Scientist: Which surface of the target does this nanobody cover? The target is a flavodoxin-like domain-containing protein, and both chains are numbered sequentially.
Target: MKTLVVFYSRSGNTKKIAEDISNKMKCDIEEIIDTKSRKGIIGWLRSGSDARARRLTEIQKVKYDPNKYDLIVIGTPVWAGLMAPAVRTYINQNKNNFKNVAFFCTCGNSPGDIKTFADMEDYIGITPLSKLSITTKELKTNYEDKIKSFIKGLK
Starting nanobody: QVQLVESGGGLVQAGGSLRLSCAASGSISSINIMGWYRQAPGKQRELVAVISNRGRTDYADSVEGRSTISSDNAKNTVYLQLSSLKPEDTAVYYCNAVRVLNFEAGIIRSYWGQGTQVTVSS

Here is the predicted structure of the unmutated complex.
Amino acid sequence: MKTLVVFYSRSGNTKKIAEDISNKMKCDIEEIIDTKSRKGIIGWLRSGSDARARRLTEIQKVKYDPNKYDLIVIGTPVWAGLMAPAVRTYINQNKNNFKNVAFFCTCGNSPGDIKTFADMEDYIGITPLSKLSITTKELKTNYEDKIKSFIKGLK
Amino acid sequence: QVQLVESGGGLVQAGGSLRLSCAASGSISSINIMGWYRQAPGKQRELVAVISNRGRTDYADSVEGRSTISSDNAKNTVYLQLSSLKPEDTAVYYCNAVRVLNFEAGIIRSYWGQGTQVTVSS
Repeated sequence: MKTLVVFYSRSGNTKKIAEDISNKMKCDIEEIIDTKSRKGIIGWLRSGSDARARRLTEIQKVKYDPNKYDLIVIGTPVWAGLMAPAVRTYINQNKNNFKNVAFFCTCGNSPGDIKTFADMEDYIGITPLSKLSITTKELKTNYEDKIKSFIKGLK
Repeated sequence: QVQLVESGGGLVQAGGSLRLSCAASGSISSINIMGWYRQAPGKQRELVAVISNRGRTDYADSVEGRSTISSDNAKNTVYLQLSSLKPEDTAVYYCNAVRVLNFEAGIIRSYWGQGTQVTVSS
């Protein structure tokens, strides 16, 4: 399947996982850029509030058209148990352009990842082929087997 | 279980300064962030400035360079010094206290004061 990895990352954690996935799959990758500042204490408070309220945000125009891909792999940090506003906005703008999807997230703990994947599936209206959750602890230690299992689930 | 009482609001000429105070009482030992929001007529409430329990500060772009947030832990009081005031700073200013229940999940509990009016005349 022709694949695009698309993701939003505030701190670089989700980006690291997105890059590892795209390198293993040898596929295209795109970062969703949120134009609203998410830095600092105020950024953290706003991020939590916006995600909790399921708000959209403003994102930069994306380079790749998801309609040209068979599989879109969508990555988000978990904010307040939900997807980041930038990811919600990307899905909203491209709802009719997805064929197959898979999800990954970076999170502090479960069940935040479970709720986030449910939020994404409900919003996009497509059952994902595979799901990957990487915790903060796993980011610092080892997540290679989890990525391999995730990619195997795409076949 | 947290009470916040604002003071120091009022009428001030453009270019002037004002210091807002927020006295906290009750179950305050677990408060992680204190700060100020404001709400102008017909607008949504917006963040102005925050200070953490470790003394770190952060400011909204609209007031950066014109405001200073500080704390006096002996008095359980947080101050917002506003300077170079403009008519667009006219708003009700609210003190806010935040208890972080789960940092990684972004789960918080907020407490609010009643608000103090700041009016900047041109």

Colleague: Mostly a greasy helical patch: the target's I41, I42, W44 and L45, with R52, A80 and G108 nearby. In the binder, I33 (CDR1), L47 (framework) and V50 (CDR2) lie against the isoleucines and L45. D58 (CDR2) also touches I41 and I42, and its side chain hydrogen-bonds to their backbone. From CDR3, V100, F103 and I108 cover W44, E104 rests on G108, A105 pairs backbone to backbone with A80, and G106 uses its backbone to hydrogen-bond R52. All of this is computed: the structures are models, and the outcomes are predictions of interface quality with no experiment behind them.

Scientist: The first step combines V50I and R56Y in CDR2 with F103Y in CDR3. How does the binder compare with the reference?

Colleague: It is predicted to bind far worse, so the starting design stays the reference. There, V50 touches I41 and I42, R56 only grazes I41, and F103 covers W44. The model finds no reliable placement for the triple variant, so its new contacts can't be read. Nor can the blame be assigned to any one substitution.

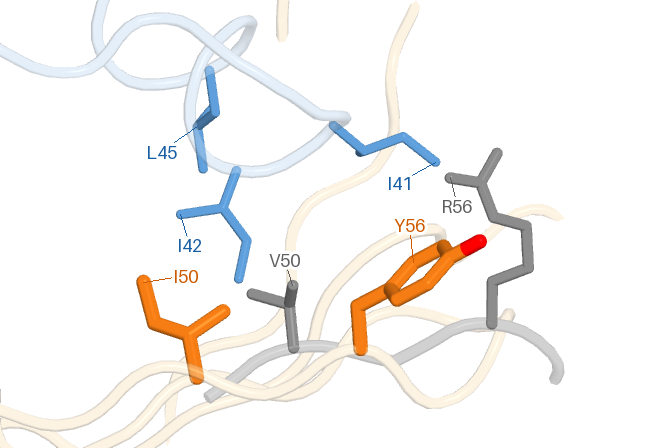
Close-up of V50I and R56Y, with old side chains in gray, new ones in orange and the target's I41, I42 and L45 in blue. In every panel, a dashed line is a polar contact in that particular model; the text goes by what most predictions agree on, which may be fewer bonds.

Scientist: Next is D58L, alone in CDR2. Where does it stand relative to the reference?

Colleague: Far behind it, by prediction, and the reference is unchanged. D58 hydrogen-bonds through its side chain to the backbone of I41 and I42. Leucine is nonpolar and can't replace those bonds, which probably explains the drop. The variant has no trustworthy pose to show what leucine does instead.

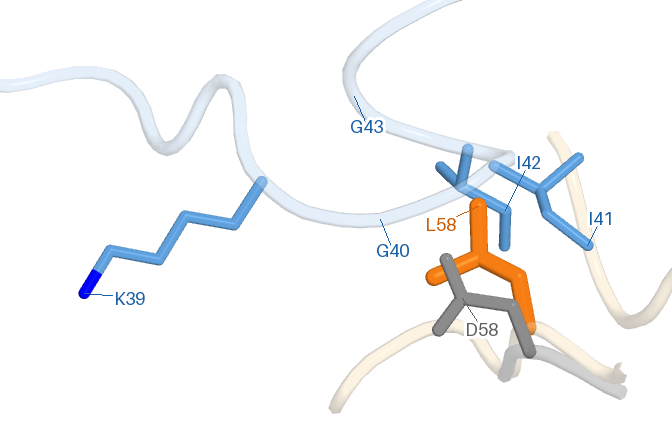
Close-up of D58L, laid onto the earlier design's pose, with the target's K39, G40, I41, I42 and G43.

Scientist: True or false: A105Y, in CDR3, changes binding very little.

Colleague: True, as far as the prediction goes, and A105 stays in the reference. The backbone pairing with A80 survives. Tyrosine adds contacts with V78, C107, G108, N109 and G112, and its side chain hydrogen-bonds to the backbone of N109 and G112. Why so many additions bring no predicted gain, the contacts don't say.

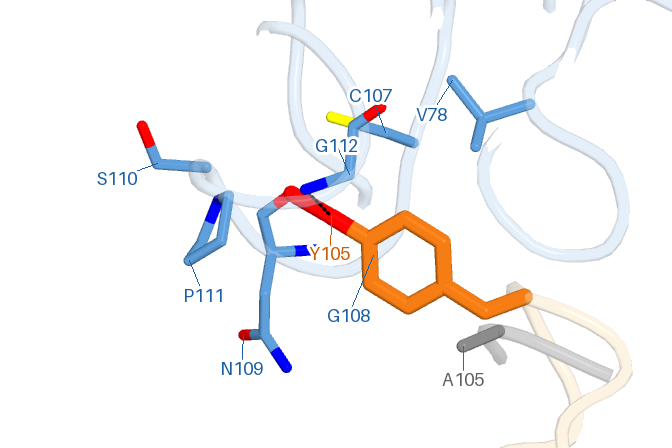
Close-up of A105Y beside the target's V78, C107, G108, N109, S110, P111 and G112.

Scientist: Now F103Q, also in CDR3. Is binding better, or not?

Colleague: Not better; the prediction is essentially unchanged, and F103 stays. Phenylalanine lies against W44, and so does glutamine, despite being polar and not aromatic. Keeping that contact may be why the substitution is tolerated. Nearby, E104 gains a hydrogen bond to the target's T136, with no visible benefit overall.

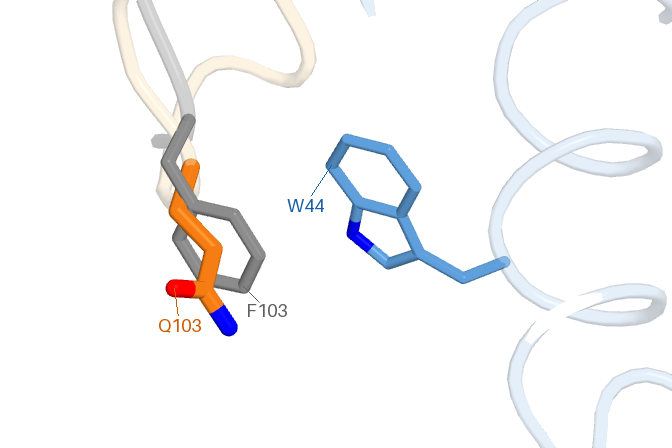
Close-up of F103Q at the target's W44.

Scientist: The next step is G106S, two residues along from E104. How does the binder compare with the reference?

Colleague: It is predicted to bind better, so S106 enters the reference. The listed contact is the same before and after: the backbone of residue 106 hydrogen-bonds to R52. Serine's side chain shows no steady contact of its own, so the contacts don't explain the improvement.

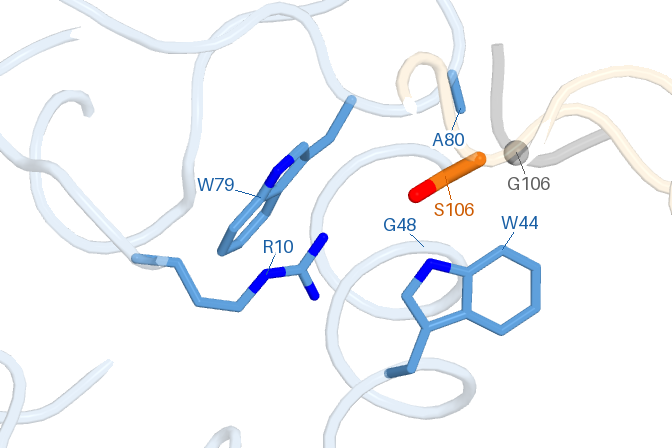
Close-up of G106S near the target's R10, W44, G48, W79 and A80.

Scientist: With S106 in place, I33S in CDR1 is combined with V50I and Y59F in CDR2. Where does that variant stand?

Colleague: Far behind the reference in the predictions, so none of the three is kept. I33 sits on I41 and L45, V50 on I41 and I42, and Y59 only brushes I42. Serine is smaller and more polar than isoleucine, so it probably suits this greasy patch less well. But the substitutions come together, and the variant again lacks a dependable pose, so that remains a suspicion.

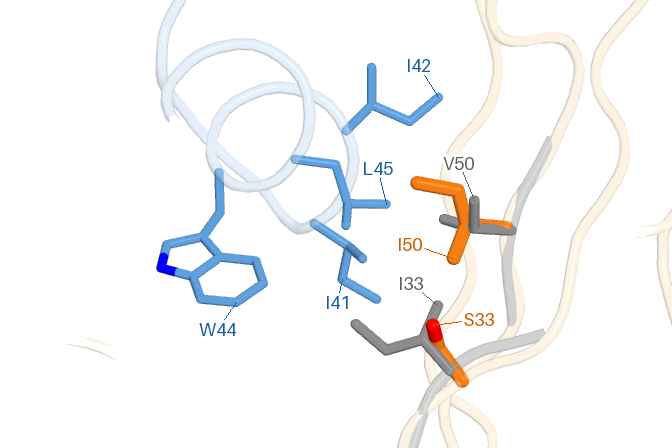
Close-up of I33S and V50I, laid onto the earlier design's pose, with the target's I41, I42, W44 and L45.

Scientist: True or false: I33T, D58T and F103Y together change binding very little.

Colleague: False; predicted binding deteriorates sharply, and the reference stands. Three contacts are put at risk: I33 on I41 and L45, D58's side-chain hydrogen bonds to the backbone of I41 and I42, and F103 against W44, where its backbone now also hydrogen-bonds. No reliable pose emerges, so the damage can't be divided among the three.

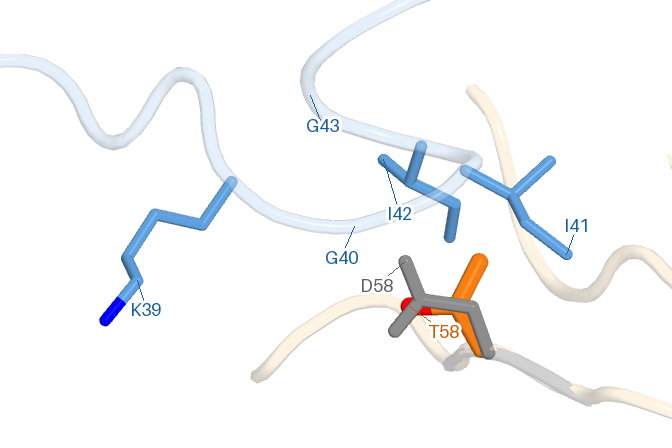
Close-up of D58T, laid onto the earlier design's pose, with the target's K39, G40, I41, I42 and G43.

Scientist: The next step stays in CDR3: F103G, E104G and I108L. Is binding better, or not?

Colleague: Not; it's predicted to be worse, and the reference is kept. G103 loses its hold on W44, and G104 only skims W44, where E104 had been loosely near N13, V78, W79, G108 and T136. L108 still covers W44, as I108 did. The binder shifts: I33 reaches W44, while V50 lets go of I42. Two glycines leave little side chain to cover the target, a likely factor, though the step doesn't separate the three.

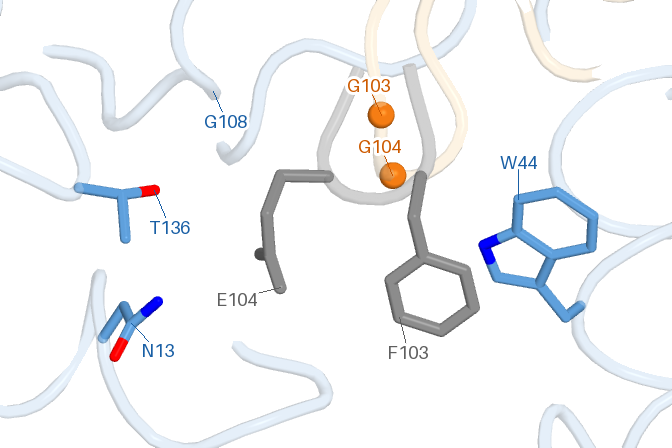
Close-up of F103G and E104G near the target's N13, W44, G108 and T136.

Scientist: What about I107P, between S106 and I108? How does it compare with the reference?

Colleague: It is predicted to bind worse, so I107 remains. The isoleucine has no steady contact with the target, and the proline merely grazes R52. Nothing is visibly lost at the interface, so the contacts leave this result unexplained.

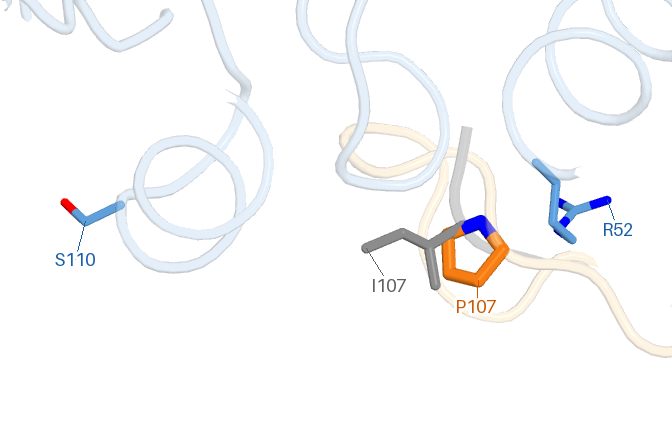
Close-up of I107P with the target's R52 and S110.

Scientist: Back to position 105, this time with A105I. Where does it stand?

Colleague: Behind the reference, by prediction, so A105 stays. The backbone pairing with A80 holds, and isoleucine gains contact with W44, S47 and W79, while I33 also reaches W44. But L47 loses L45, V50 loses I42, and F103 loses its backbone hydrogen bond to W44. Those losses may outweigh what the larger nonpolar side chain gains.

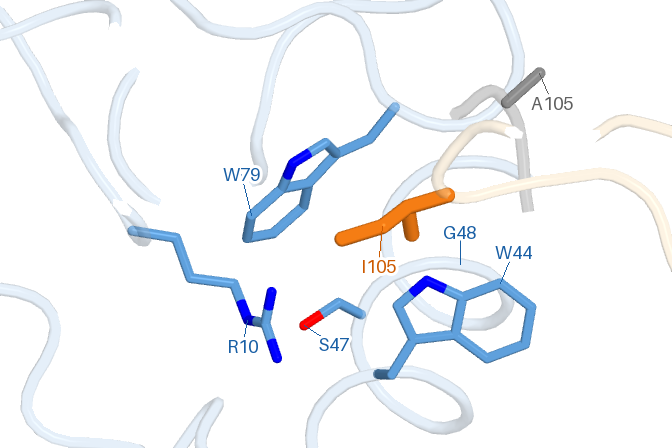
Close-up of A105I, with the old binder laid onto the new pose, near the target's R10, W44, S47, G48 and W79.

Scientist: True or false: F103R changes binding very little.

Colleague: True, according to the prediction, and F103 is retained. Arginine still lies against W44, and the backbone hydrogen bond to W44 persists. As with glutamine, holding on to W44 may matter more here than being aromatic or uncharged.

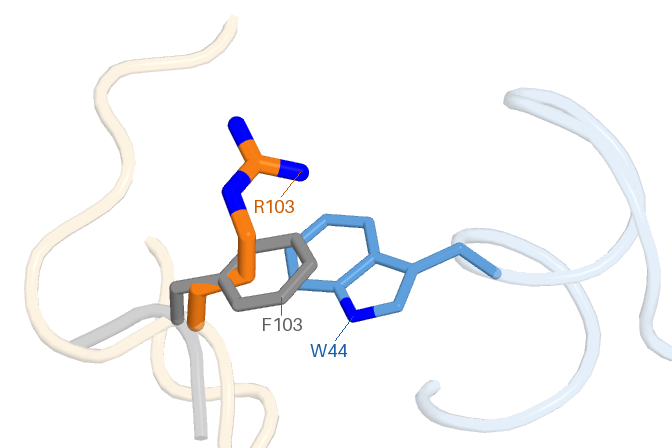
Close-up of F103R at the target's W44.

Scientist: V100P comes next, at the start of this CDR3 stretch. Is binding better, or not?

Colleague: Not; the prediction is worse, and V100 stays. Valine covers part of W44, whereas proline makes no steady contact with the target. I33 picks up W44, but V50 gives up I42. Losing valine's nonpolar contact is a plausible cause.

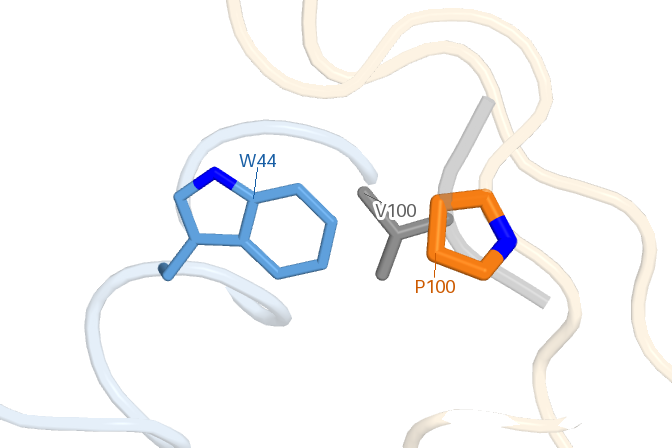
Close-up of V100P at the target's W44.

Scientist: Now S106D, at the position that already changed once. How does the binder compare with the reference?

Colleague: It is predicted to bind worse, so S106 stays. Yet aspartate forms a salt bridge with the target's R10, hydrogen-bonds to W44 and touches W44 and G48. The backbone bond to R52 remains, and E104 settles on G108. On contacts alone this looks richer, so they don't explain the decline.

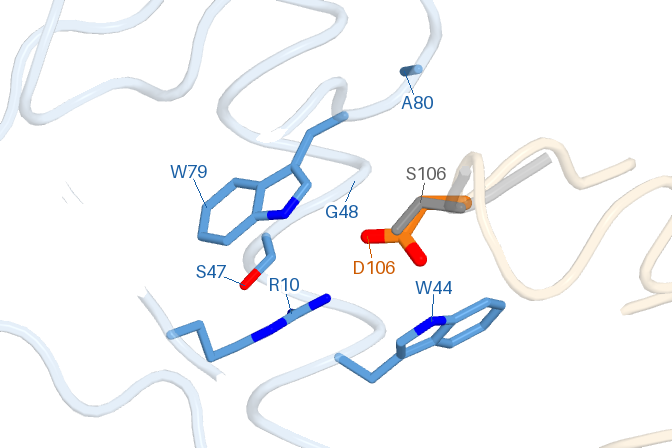
Close-up of S106D near the target's R10, W44, S47, G48, W79 and A80.

Scientist: And A105D, which puts an acid where tyrosine and isoleucine have been tried?

Colleague: Ahead of the reference, by prediction, so D105 is carried forward. The backbone pairing with A80 is intact. Aspartate adds contact with C107, and its side chain hydrogen-bonds to the backbone of G108. A compact polar side chain may suit this spot: isoleucine is nonpolar, and tyrosine, though it can hydrogen-bond, is much larger.

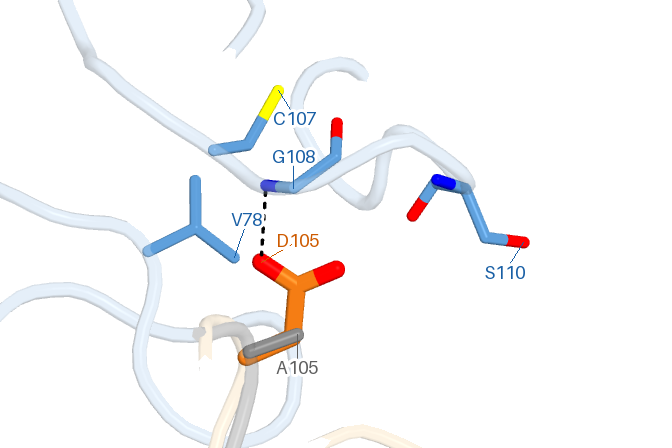
Close-up of A105D near the target's V78, C107, G108 and S110.

Scientist: With D105 in the reference, the next step joins N102D, F103L and S106I. True or false: binding changes very little.

Colleague: False; predicted binding improves, and all three are carried forward. D102 sits loosely near W44, G108 and N109, much as N102 did near W44 and S110. L103 keeps both the contact and the backbone hydrogen bond with W44. I106 keeps its backbone bond to R52 and newly covers W44, S47, G48 and W79, while I33 lets go of L45. Nonpolar contact from I106 may contribute, but the three substitutions share the credit.

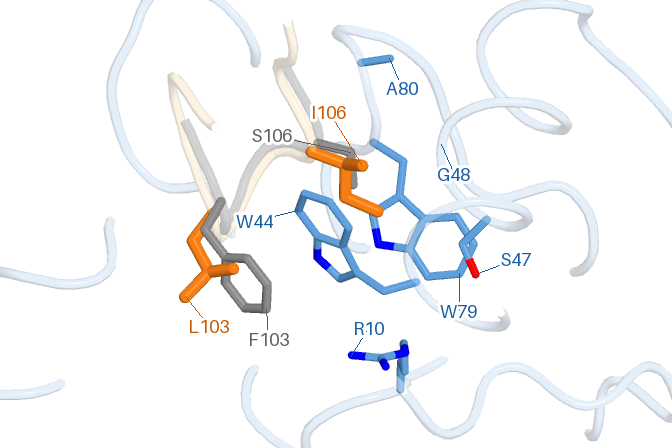
Close-up of F103L and S106I near the target's R10, W44, S47, G48, W79 and A80.

Scientist: Then D58F, back in CDR2. Is binding better, or not?

Colleague: Not; it's predicted to be far worse, and D58 stays. Phenylalanine does touch I41 and I42, but D58's side-chain hydrogen bonds to their backbone are gone, and V50 loses I42. As with leucine, a nonpolar side chain can't supply those bonds, the likeliest reason for the fall.

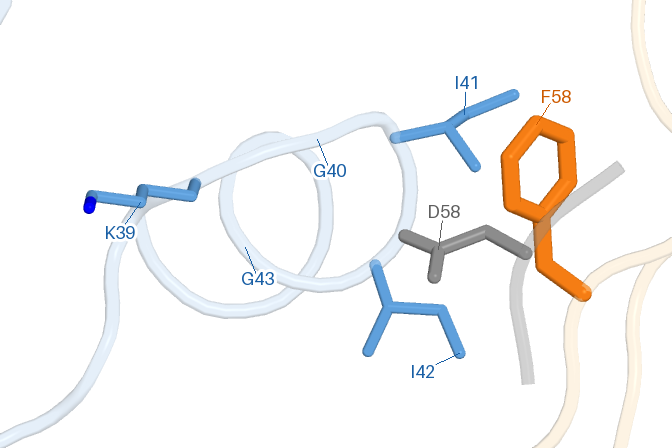
Close-up of D58F near the target's K39, G40, I41, I42 and G43.

Scientist: So which design ends up as the best?

Colleague: The reference carrying D102, L103, D105 and I106. It is predicted to bind far better than the starting design, with a confidently modelled interface.
Final nanobody: QVQLVESGGGLVQAGGSLRLSCAASGSISSINIMGWYRQAPGKQRELVAVISNRGRTDYADSVEGRSTISSDNAKNTVYLQLSSLKPEDTAVYYCNAVRVLDLEDIIIRSYWGQGTQVTVSS

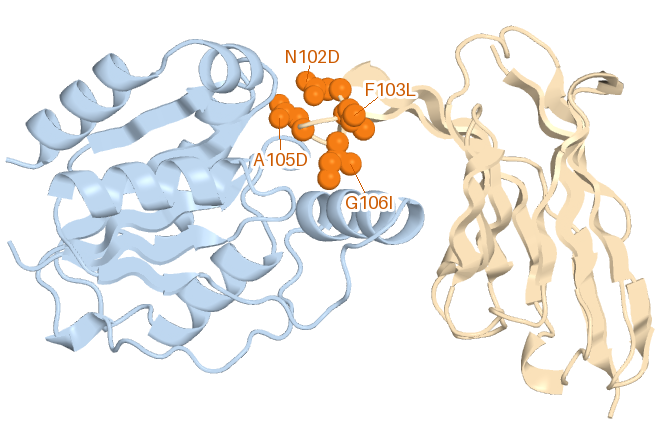
The whole final complex, with the target in pale blue, the binder in pale orange and the side chains that differ from the start as orange spheres.

Scientist: What does this target want from a binder?

Colleague: The predictions favor nonpolar side chains over the helical patch: I33, L47 and V50 on I41, I42 and L45, and V100 and I108 on W44. Replacing V100 with proline is unfavorable; the changes at I33 and V50 fail only in company, so they are less certain.

Keep D58. Leucine and phenylalanine each do badly there alone, and threonine fails within a group. The position needs a side chain that hydrogen-bonds to the backbone of I41 and I42, and greasy contact is no substitute.

Position 103 is more forgiving: glutamine and arginine hold level, and leucine works within a winning group. All three stay on W44. Glycine doesn't, and its group does worse.

At 105, favor a small acid that reaches the backbone of G108 while pairing with A80; avoid isoleucine. At 106, serine improves on glycine and isoleucine belongs to a winning group, but aspartate is unfavorable despite its salt bridge. Leave I107 alone, since proline hurts there for reasons the contacts don't show. More contacts do not guarantee a better prediction.